The starting design was a 64-residue minibinder, built from three helices with a long loop after the first, and its target was the enzyme 5-formyltetrahydrofolate cyclo-ligase. Every structure and binding effect described here was computed, and none was measured.

Target sequence: MKAEKVRLRKQIIEHMNSLSEEQYTTLSEQIAFSLYAQKEWVEAKTIGITLSMENEVNTYPIIEKAWEEGKKVVVPKCNKGTRTMSFRQINNFDQLETVYMNLREPIPGLTEEVNMDEIDLQIVPGVAYTERGERIGYGGGYYDRYLVHYKGKTLSLAYDFQMVKHIPVEPFDKNIEKIITEKGTLLTNKLV

Starting binder sequence: MTRKERTLMGMYRFPGEAPEDYSPEVQALLRQAAEVYESGIGKEEREQKMNAIADKVNEIMKKE

Predicted complex (target, then binder):
Amino acid sequence: MKAEKVRLRKQIIEHMNSLSEEQYTTLSEQIAFSLYAQKEWVEAKTIGITLSMENEVNTYPIIEKAWEEGKKVVVPKCNKGTRTMSFRQINNFDQLETVYMNLREPIPGLTEEVNMDEIDLQIVPGVAYTERGERIGYGGGYYDRYLVHYKGKTLSLAYDFQMVKHIPVEPFDKNIEKIITEKGTLLTNKLV
Amino acid sequence: MTRKERTLMGMYRFPGEAPEDYSPEVQALLRQAAEVYESGIGKEEREQKMNAIADKVNEIMKKE
Repeated sequence: MKAEKVRLRKQIIEHMNSLSEEQYTTLSEQIAFSLYAQKEWVEAKTIGITLSMENEVNTYPIIEKAWEEGKKVVVPKCNKGTRTMSFRQINNFDQLETVYMNLREPIPGLTEEVNMDEIDLQIVPGVAYTERGERIGYGGGYYDRYLVHYKGKTLSLAYDFQMVKHIPVEPFDKNIEKIITEKGTLLTNKLV
Repeated sequence: MTRKERTLMGMYRFPGEAPEDYSPEVQALLRQAAEVYESGIGKEEREQKMNAIADKVNEIMKKE
């Protein structure tokens, strides 16, 4: 089970890194446009979202779009000692710092923490997903722990190749409610 | 960055620690990759070292 997750994770990461710049840009734009049409996006006043790595669906234009629409954008800051995340509001990208291996987090002195229950929509990152909303993350367990307590709406942005038939799951894992790919939108709790 | 470097970076998504799901040997290699990246060495040398680490990770994971 653990070895299967690790192999699948690496396979998908390699696929993401094989995308040309044109493919990356086109797929990310298609996914973003689909996101903007979702009820969960339209209604959200405060969104939680990650700062994407080069190989992930690009979240930077999505963050800019949220600001243009007057939404609050909160991004995670990790606490390594507890393996938890706090979400802090950013109003521009100058409020970020590079903390490790090109990873970016909000600068604590320039940003304010936003309570979990004030976040209307969490856009949850992952490596692989099923049509049932099962998710494999990057292996640190940060979102798995966070989602136990988060009661707002969830969705994930994924390339179609990140959708797989089977994922080893834990009994307490939370399923993602909606997945958006360049091929369309998947409602994960439909018709089981 | 090379594709091998990007893959290592994607496996090491959270600041300050190698993900727990990987074996101790892979975690150690991911930490070495972070040290190389943080060392500030030139692009060509960084790519050579990162590609070598990526090759070792691939070899170990084939056996796991």

The binder's first and third helices lay against a helix near the target's N-terminus, which presented Val6, Lys10, Glu14 and Asn17. The long loop reached further across the surface: its Arg13 formed a salt bridge with target Glu56, its Phe14 and Pro15 rested against target Cys78 and nearby tyrosines, and its Asp21 paired with target Arg9. The second helix covered a neighbouring patch formed by the target's Tyr100, Met101 and Asn102. This design was the first running best, and each mutation below was made in the binder.

## Design 1: Gly10

Isoleucine in place of Gly10 produced weaker predicted binding than the starting design. The glycine, in the first helix, had only grazed target Ile13 and Tyr138, and the mutant could not be placed on the target with confidence. A glycine can matter for the room it leaves, and a bulky, branched side chain probably kept the helix from approaching so closely. The mutation was dropped.

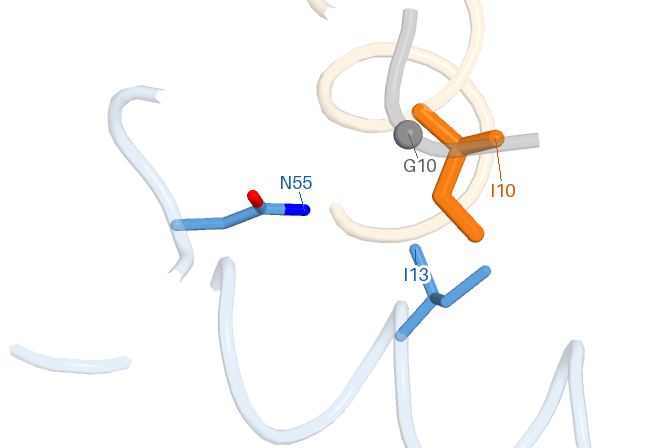
Isoleucine in place of Gly10, laid onto the earlier pose near target Ile13 and Asn55, with the old side chain gray, the new one orange and target residues blue. Here and below, any dashes link polar atoms that lie close in one sampled model; the text goes by what most predictions agree on, which may be fewer bonds.

## Design 2: Glu38

With aspartate in place of Glu38, modelled binding was essentially unaffected. From the second helix, either acid made a hydrogen bond to the backbone of target Met101, so the shorter side chain apparently still reached far enough. Binder Phe14 also picked up a contact with target Tyr143, to no evident benefit. The starting design remained the running best.

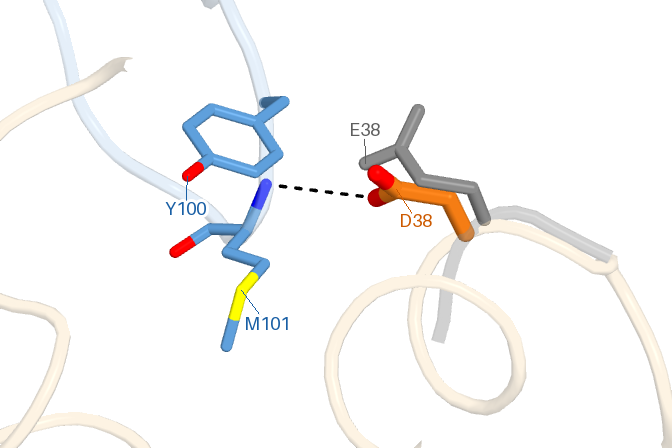
Aspartate in place of Glu38, beside target Tyr100 and Met101.

## Design 3: Asn58

Predicted affinity with aspartate in place of Asn58 increased over the running best. The asparagine, on the third helix, had made a hydrogen bond to target Lys10. Aspartate has nearly the same shape but carries a negative charge, and it turned that contact into a salt bridge. It also lay close to target Glu14, although the attraction to the lysine seems to have outweighed this repulsion. Elsewhere, binder Glu38 came to rest against target Tyr100. This design became the running best.

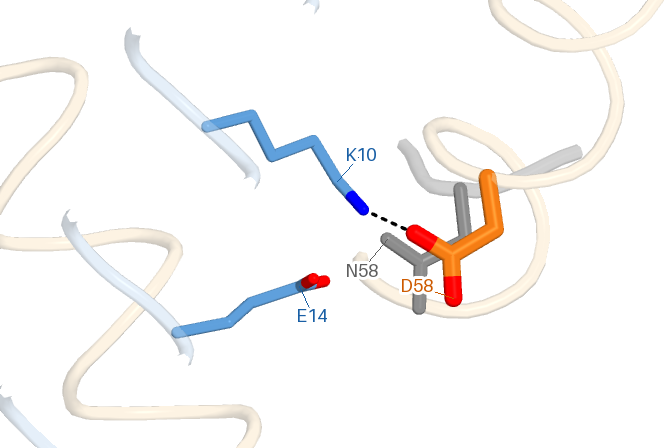
Aspartate in place of Asn58, with target Lys10 and Glu14.

## Design 4: Arg6, Arg13 and Asp21

The design with histidine in place of Arg6, leucine in place of Arg13 and proline in place of Asp21 had far lower computed affinity than the running best. Arg6, in the first helix, had leaned on target Asn17 and Glu54. In the loop, Arg13 had lain along target Met53 and Tyr138 while pairing with Glu56, and Asp21 had touched target Val6 while pairing with Arg9.

No reliable bound arrangement emerged for the mutant. Neither leucine nor proline can form a salt bridge, and proline also restricts the backbone, but the loss could not be assigned to any one mutation. All three were discarded.

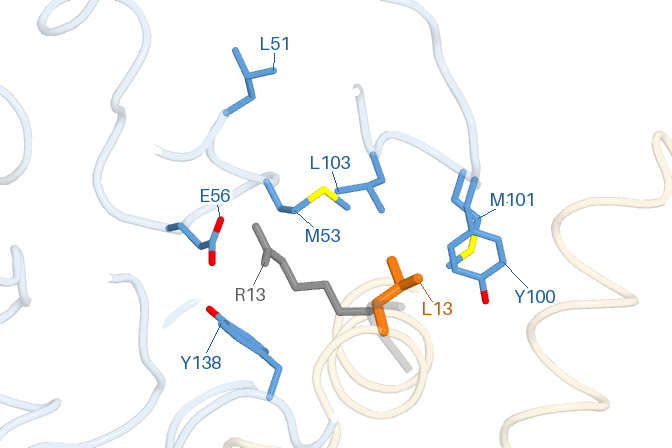
Leucine in place of Arg13, laid onto the earlier pose among target residues including Met53, Glu56 and Tyr138.

## Design 5: Pro19

With serine in place of Pro19, the binder was predicted to bind much like the running best. The loop proline had sat against target Gly139, and serine kept that contact while adding a hydrogen bond to the glycine's backbone. A new hydrogen bond need not be a net gain, since both partners give up water to make it, and the loop may also have lost some rigidity. Proline was retained.

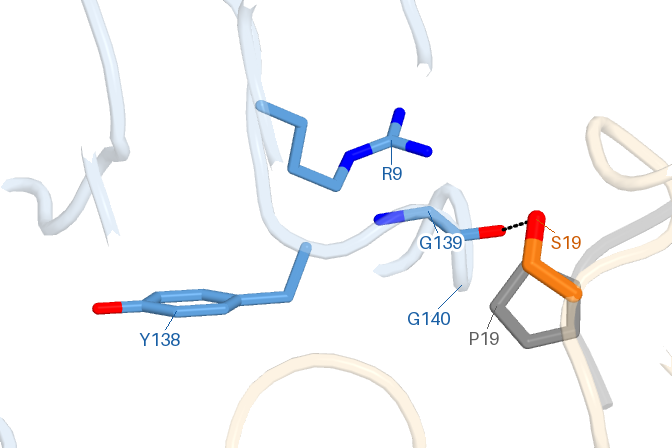
Serine in place of Pro19, near target Arg9, Tyr138, Gly139 and Gly140.

## Design 6: Tyr37

Expected affinity with glutamate in place of Tyr37 was reduced. Both side chains reached from the second helix to target Met101, so the contacts alone did not explain the difference. One reasonable inference is that a charged carboxylate made a poorer neighbour for the greasy methionine than a largely nonpolar side chain did. The running best was unchanged.

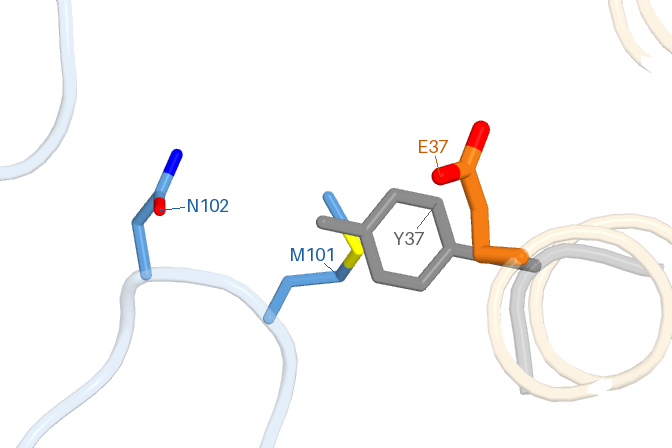
Glutamate in place of Tyr37, next to target Met101 and Asn102.

## Design 7: Phe14

Proline in place of Phe14 gave weaker modelled binding. The phenylalanine ring had extended from the loop to target Cys78, Gly140 and Tyr142. Proline still met Tyr142 and now touched target Lys80, but it lost Cys78 and Gly140. The backbone of binder Pro15 gained a hydrogen bond to that same lysine, which apparently could not make up for losing a broad hydrophobic surface. Phenylalanine stayed.

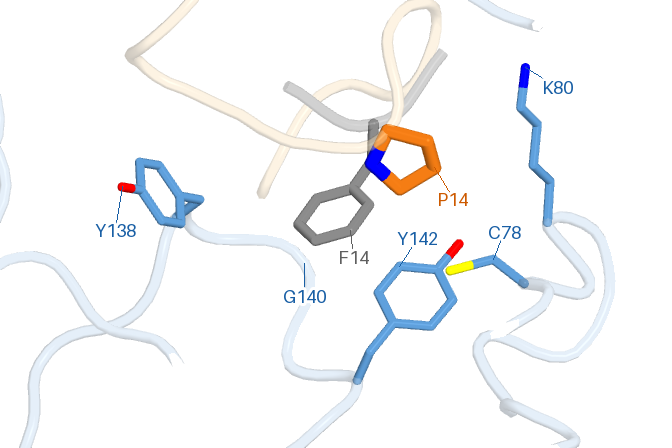
Proline in place of Phe14, with target Cys78, Lys80, Tyr138, Gly140 and Tyr142.

## Design 8: Val57

With methionine in place of Val57, predicted binding was worse. The valine, on the third helix, had just brushed target Lys10, whereas methionine found no lasting partner on the target. Contacts also shifted at a distance. Binder Glu17 gained contact with target Lys80 and a hydrogen bond to Tyr142, and the backbone of binder Glu20 bonded to target Lys2. Meanwhile, binder Pro15 parted from target Leu103, and binder Glu38 from target Tyr100. The longer side chain may have altered how the whole binder sat, and it was not kept.

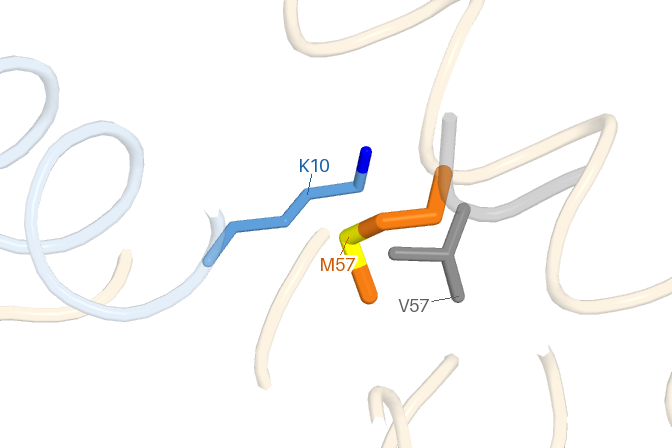
Methionine in place of Val57, shown with target Lys10.

## Design 9: Asp21

Computed affinity with lysine in place of Asp21 decreased sharply relative to the running best. The loop aspartate had rested on target Val6 and formed a salt bridge with Arg9, and the lysine version had no convincing docked position. Target Lys2 and Lys5 were also nearby, so reversing the charge probably replaced attraction with repulsion across a positive patch. The running best kept its aspartate.

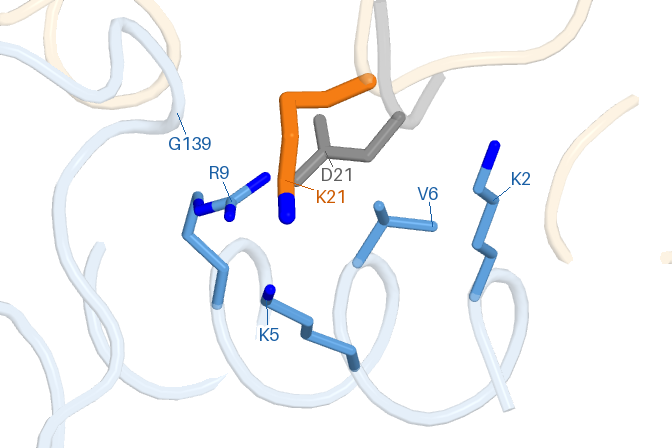
Lysine in place of Asp21, laid onto the earlier pose near target Lys2, Lys5, Val6 and Arg9.

## Design 10: Met61

The design carrying arginine in place of Met61 had much lower predicted affinity than the running best. From the third helix, methionine had nestled against target Val6, Arg7 and Lys10. Arginine and lysine have hydrocarbon stems that a neutral, flexible side chain can lie along, whereas another positive residue would probably be repelled by their charged tips. The mutant's placement was too uncertain to confirm this, and the mutation was set aside.

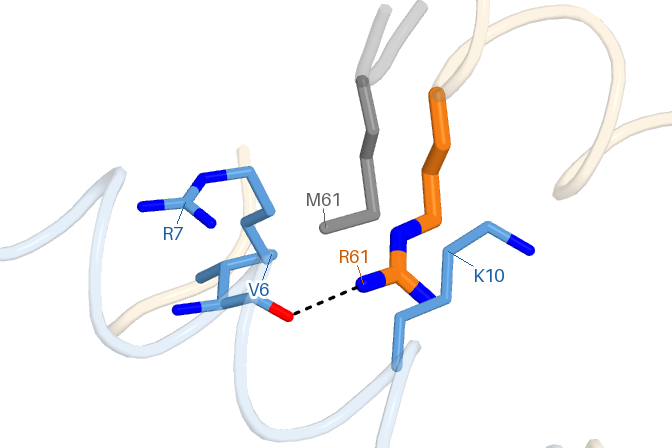
Arginine in place of Met61, with target Val6, Arg7 and Lys10.

## Design 11: Tyr12

With asparagine in place of Tyr12, the design ended up a stronger predicted binder. In the running best, this tyrosine at the start of the loop had made only glancing contact with target Met101. The smaller asparagine hydrogen-bonded to target Tyr100 through both its backbone and its side chain.

Further along the loop, binder Arg13 gained a hydrogen bond to the backbone of target Leu51, and the backbone of binder Pro15 bonded to target Tyr142. Binder Glu17 traded its salt bridge with target Arg83 for a backbone hydrogen bond, and binder Glu38 lost contact with target Tyr100. A compact polar residue may have let the loop settle more closely. This design, carrying Asn12 and Asp58, became the running best.

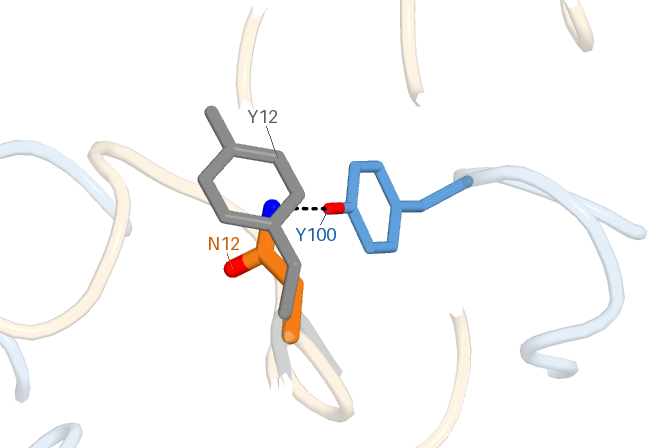
Asparagine in place of Tyr12, beside target Tyr100.

## Design 12: Glu38

Modelled affinity with lysine in place of Glu38 was reduced. Glutamate had touched target Met101 and hydrogen-bonded to its backbone, while lysine held no consistent contact with the target. The backbone bond from binder Glu17 to target Arg83 disappeared too. Glutamate and aspartate can both accept a hydrogen bond, but lysine's charged amino group cannot, which may explain why the earlier exchange here was tolerated and this one was costly. Glutamate was retained.

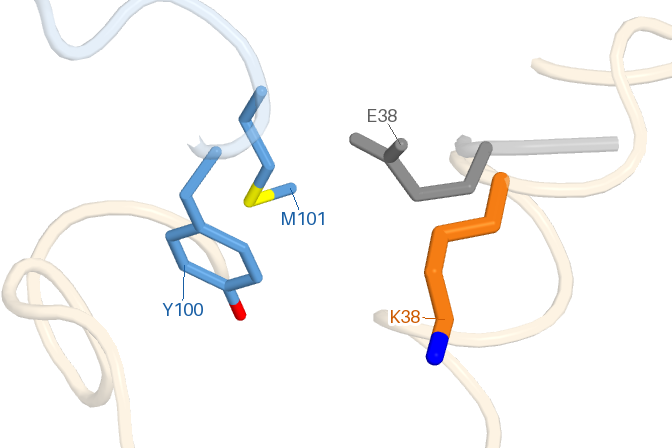
Lysine in place of Glu38, shown with target Tyr100 and Met101.

## Design 13: Pro15, Pro19 and Tyr22

Valine in place of Pro15, phenylalanine in place of Pro19 and tryptophan in place of Tyr22 together produced far weaker predicted binding. Pro15 had fitted against target Cys78, Tyr100 and Leu103, with its backbone bonded to Tyr142. Pro19 had met target Gly139, and Tyr22 had covered target Val6.

The mutant yielded no trustworthy complex. Removing two prolines while adding bulk could have both loosened and crowded the loop, although the three effects could not be separated. The earlier serine result suggested that position 19, at least, did not require proline. None of these mutations was carried forward.

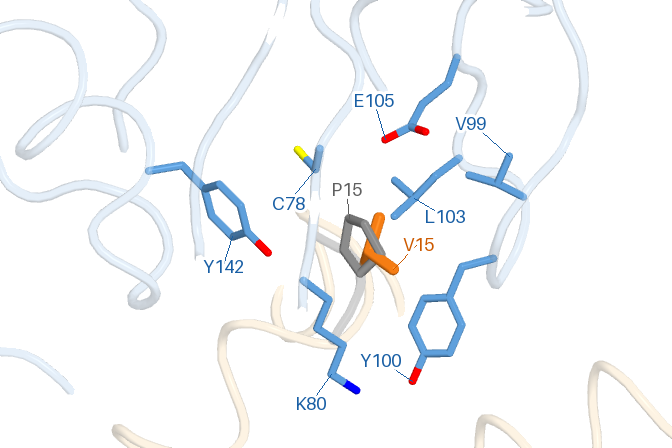
Valine in place of Pro15, among target residues including Cys78, Tyr100, Leu103 and Tyr142.

## Design 14: Glu17, Ala18 and Tyr37

With glutamine in place of Glu17, valine in place of Ala18 and leucine in place of Tyr37, computed binding was better. In the loop, Glu17 had bonded through its backbone to target Arg83, whereas glutamine hydrogen-bonded to target Tyr142 and the backbone of Lys80. An amide can donate hydrogen bonds as well as accept them, which may have suited this site. Ala18 had skimmed target Arg83, and valine made no persistent contact. On the second helix, leucine preserved the contact with target Met101, consistent with a preference for nonpolar surface there.

Elsewhere, binder Phe14 gained contact with target Leu103, and binder Asn12 lost a hydrogen bond to target Tyr100. Binder Arg13 lost its bond to target Leu51 and its close packing with Glu56, though the salt bridge survived. No single mutation could be credited, and all three entered the running best.

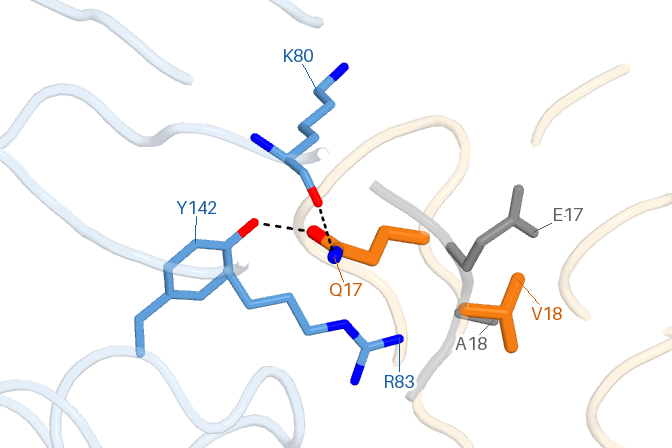
Glutamine in place of Glu17 and valine in place of Ala18, with target Lys80, Arg83 and Tyr142.

## Design 15: Asp58

Predicted affinity with arginine in place of Asp58 fell far below that of the running best. Aspartate had paired with target Lys10 despite the nearby Glu14, and the arginine version could not be positioned reliably. Across the residues tried here, negative was favored over neutral, and positive fared worst. That order suggested that the target's lysine mattered more at this position than its glutamate. Aspartate stayed.

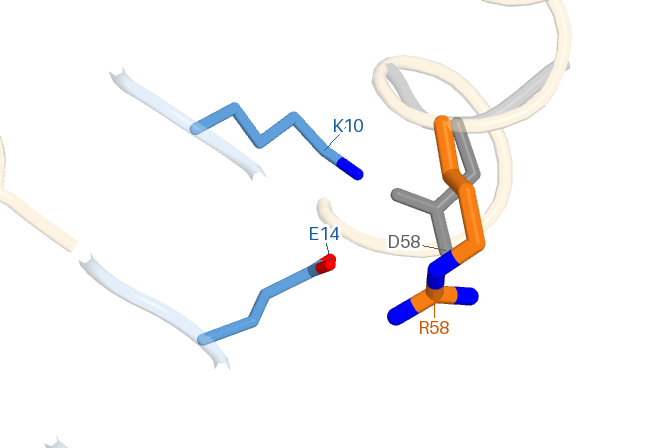
Arginine in place of Asp58, laid onto the earlier pose near target Lys10 and Glu14.

## The overall best and what the target favored

Design 14 was the best overall, and it was predicted to bind far better than the starting design. It differed from the start by carrying Asn12, Gln17, Val18, Leu37 and Asp58.

Final binder sequence: MTRKERTLMGMNRFPGQVPEDYSPEVQALLRQAAEVLESGIGKEEREQKMNAIADKVDEIMKKE

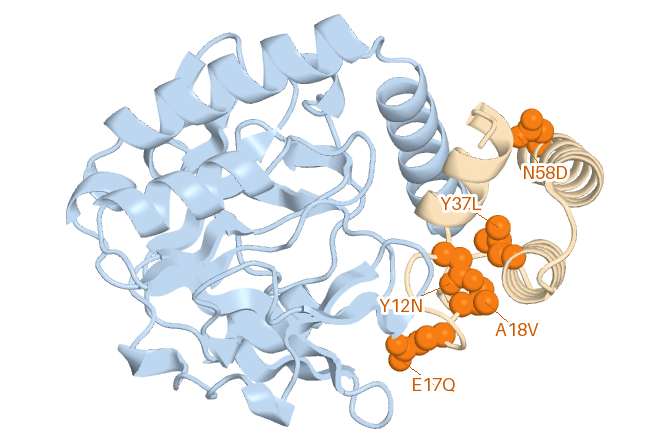
The whole final complex, with the target pale blue, the binder pale orange and the side chains that differ from the start as orange spheres.

Along the target's positively charged N-terminal helix, the predictions favored acidic and nonpolar partners. In the final complex, binder Asp21 paired with target Lys5 and Arg9, binder Asp58 paired with target Lys10, and binder Met61 lay across target Val6, Arg7 and Lys10. At target Met101, they favored a largely nonpolar side chain at binder position 37. An acid was preferred to lysine at position 38, although Glu38 ended up against target Tyr100 without its earlier hydrogen bond.

In the binder's loop, the predictions favored a broad hydrophobic ring at position 14 and a small polar residue over tyrosine at position 12. The best design also held Arg13 against target Glu56, Pro15 against target Tyr100 and Gln17 against target Lys80 and Tyr142, but those positions were changed only in combinations, so their individual worth was less certain. Position 19 accepted either proline or serine.

Above all, the predictions argued against positive charge at binder positions 21, 58 and 61. They also disfavored added bulk at Gly10, a longer side chain at Val57, proline at position 14 and negative charge at position 37.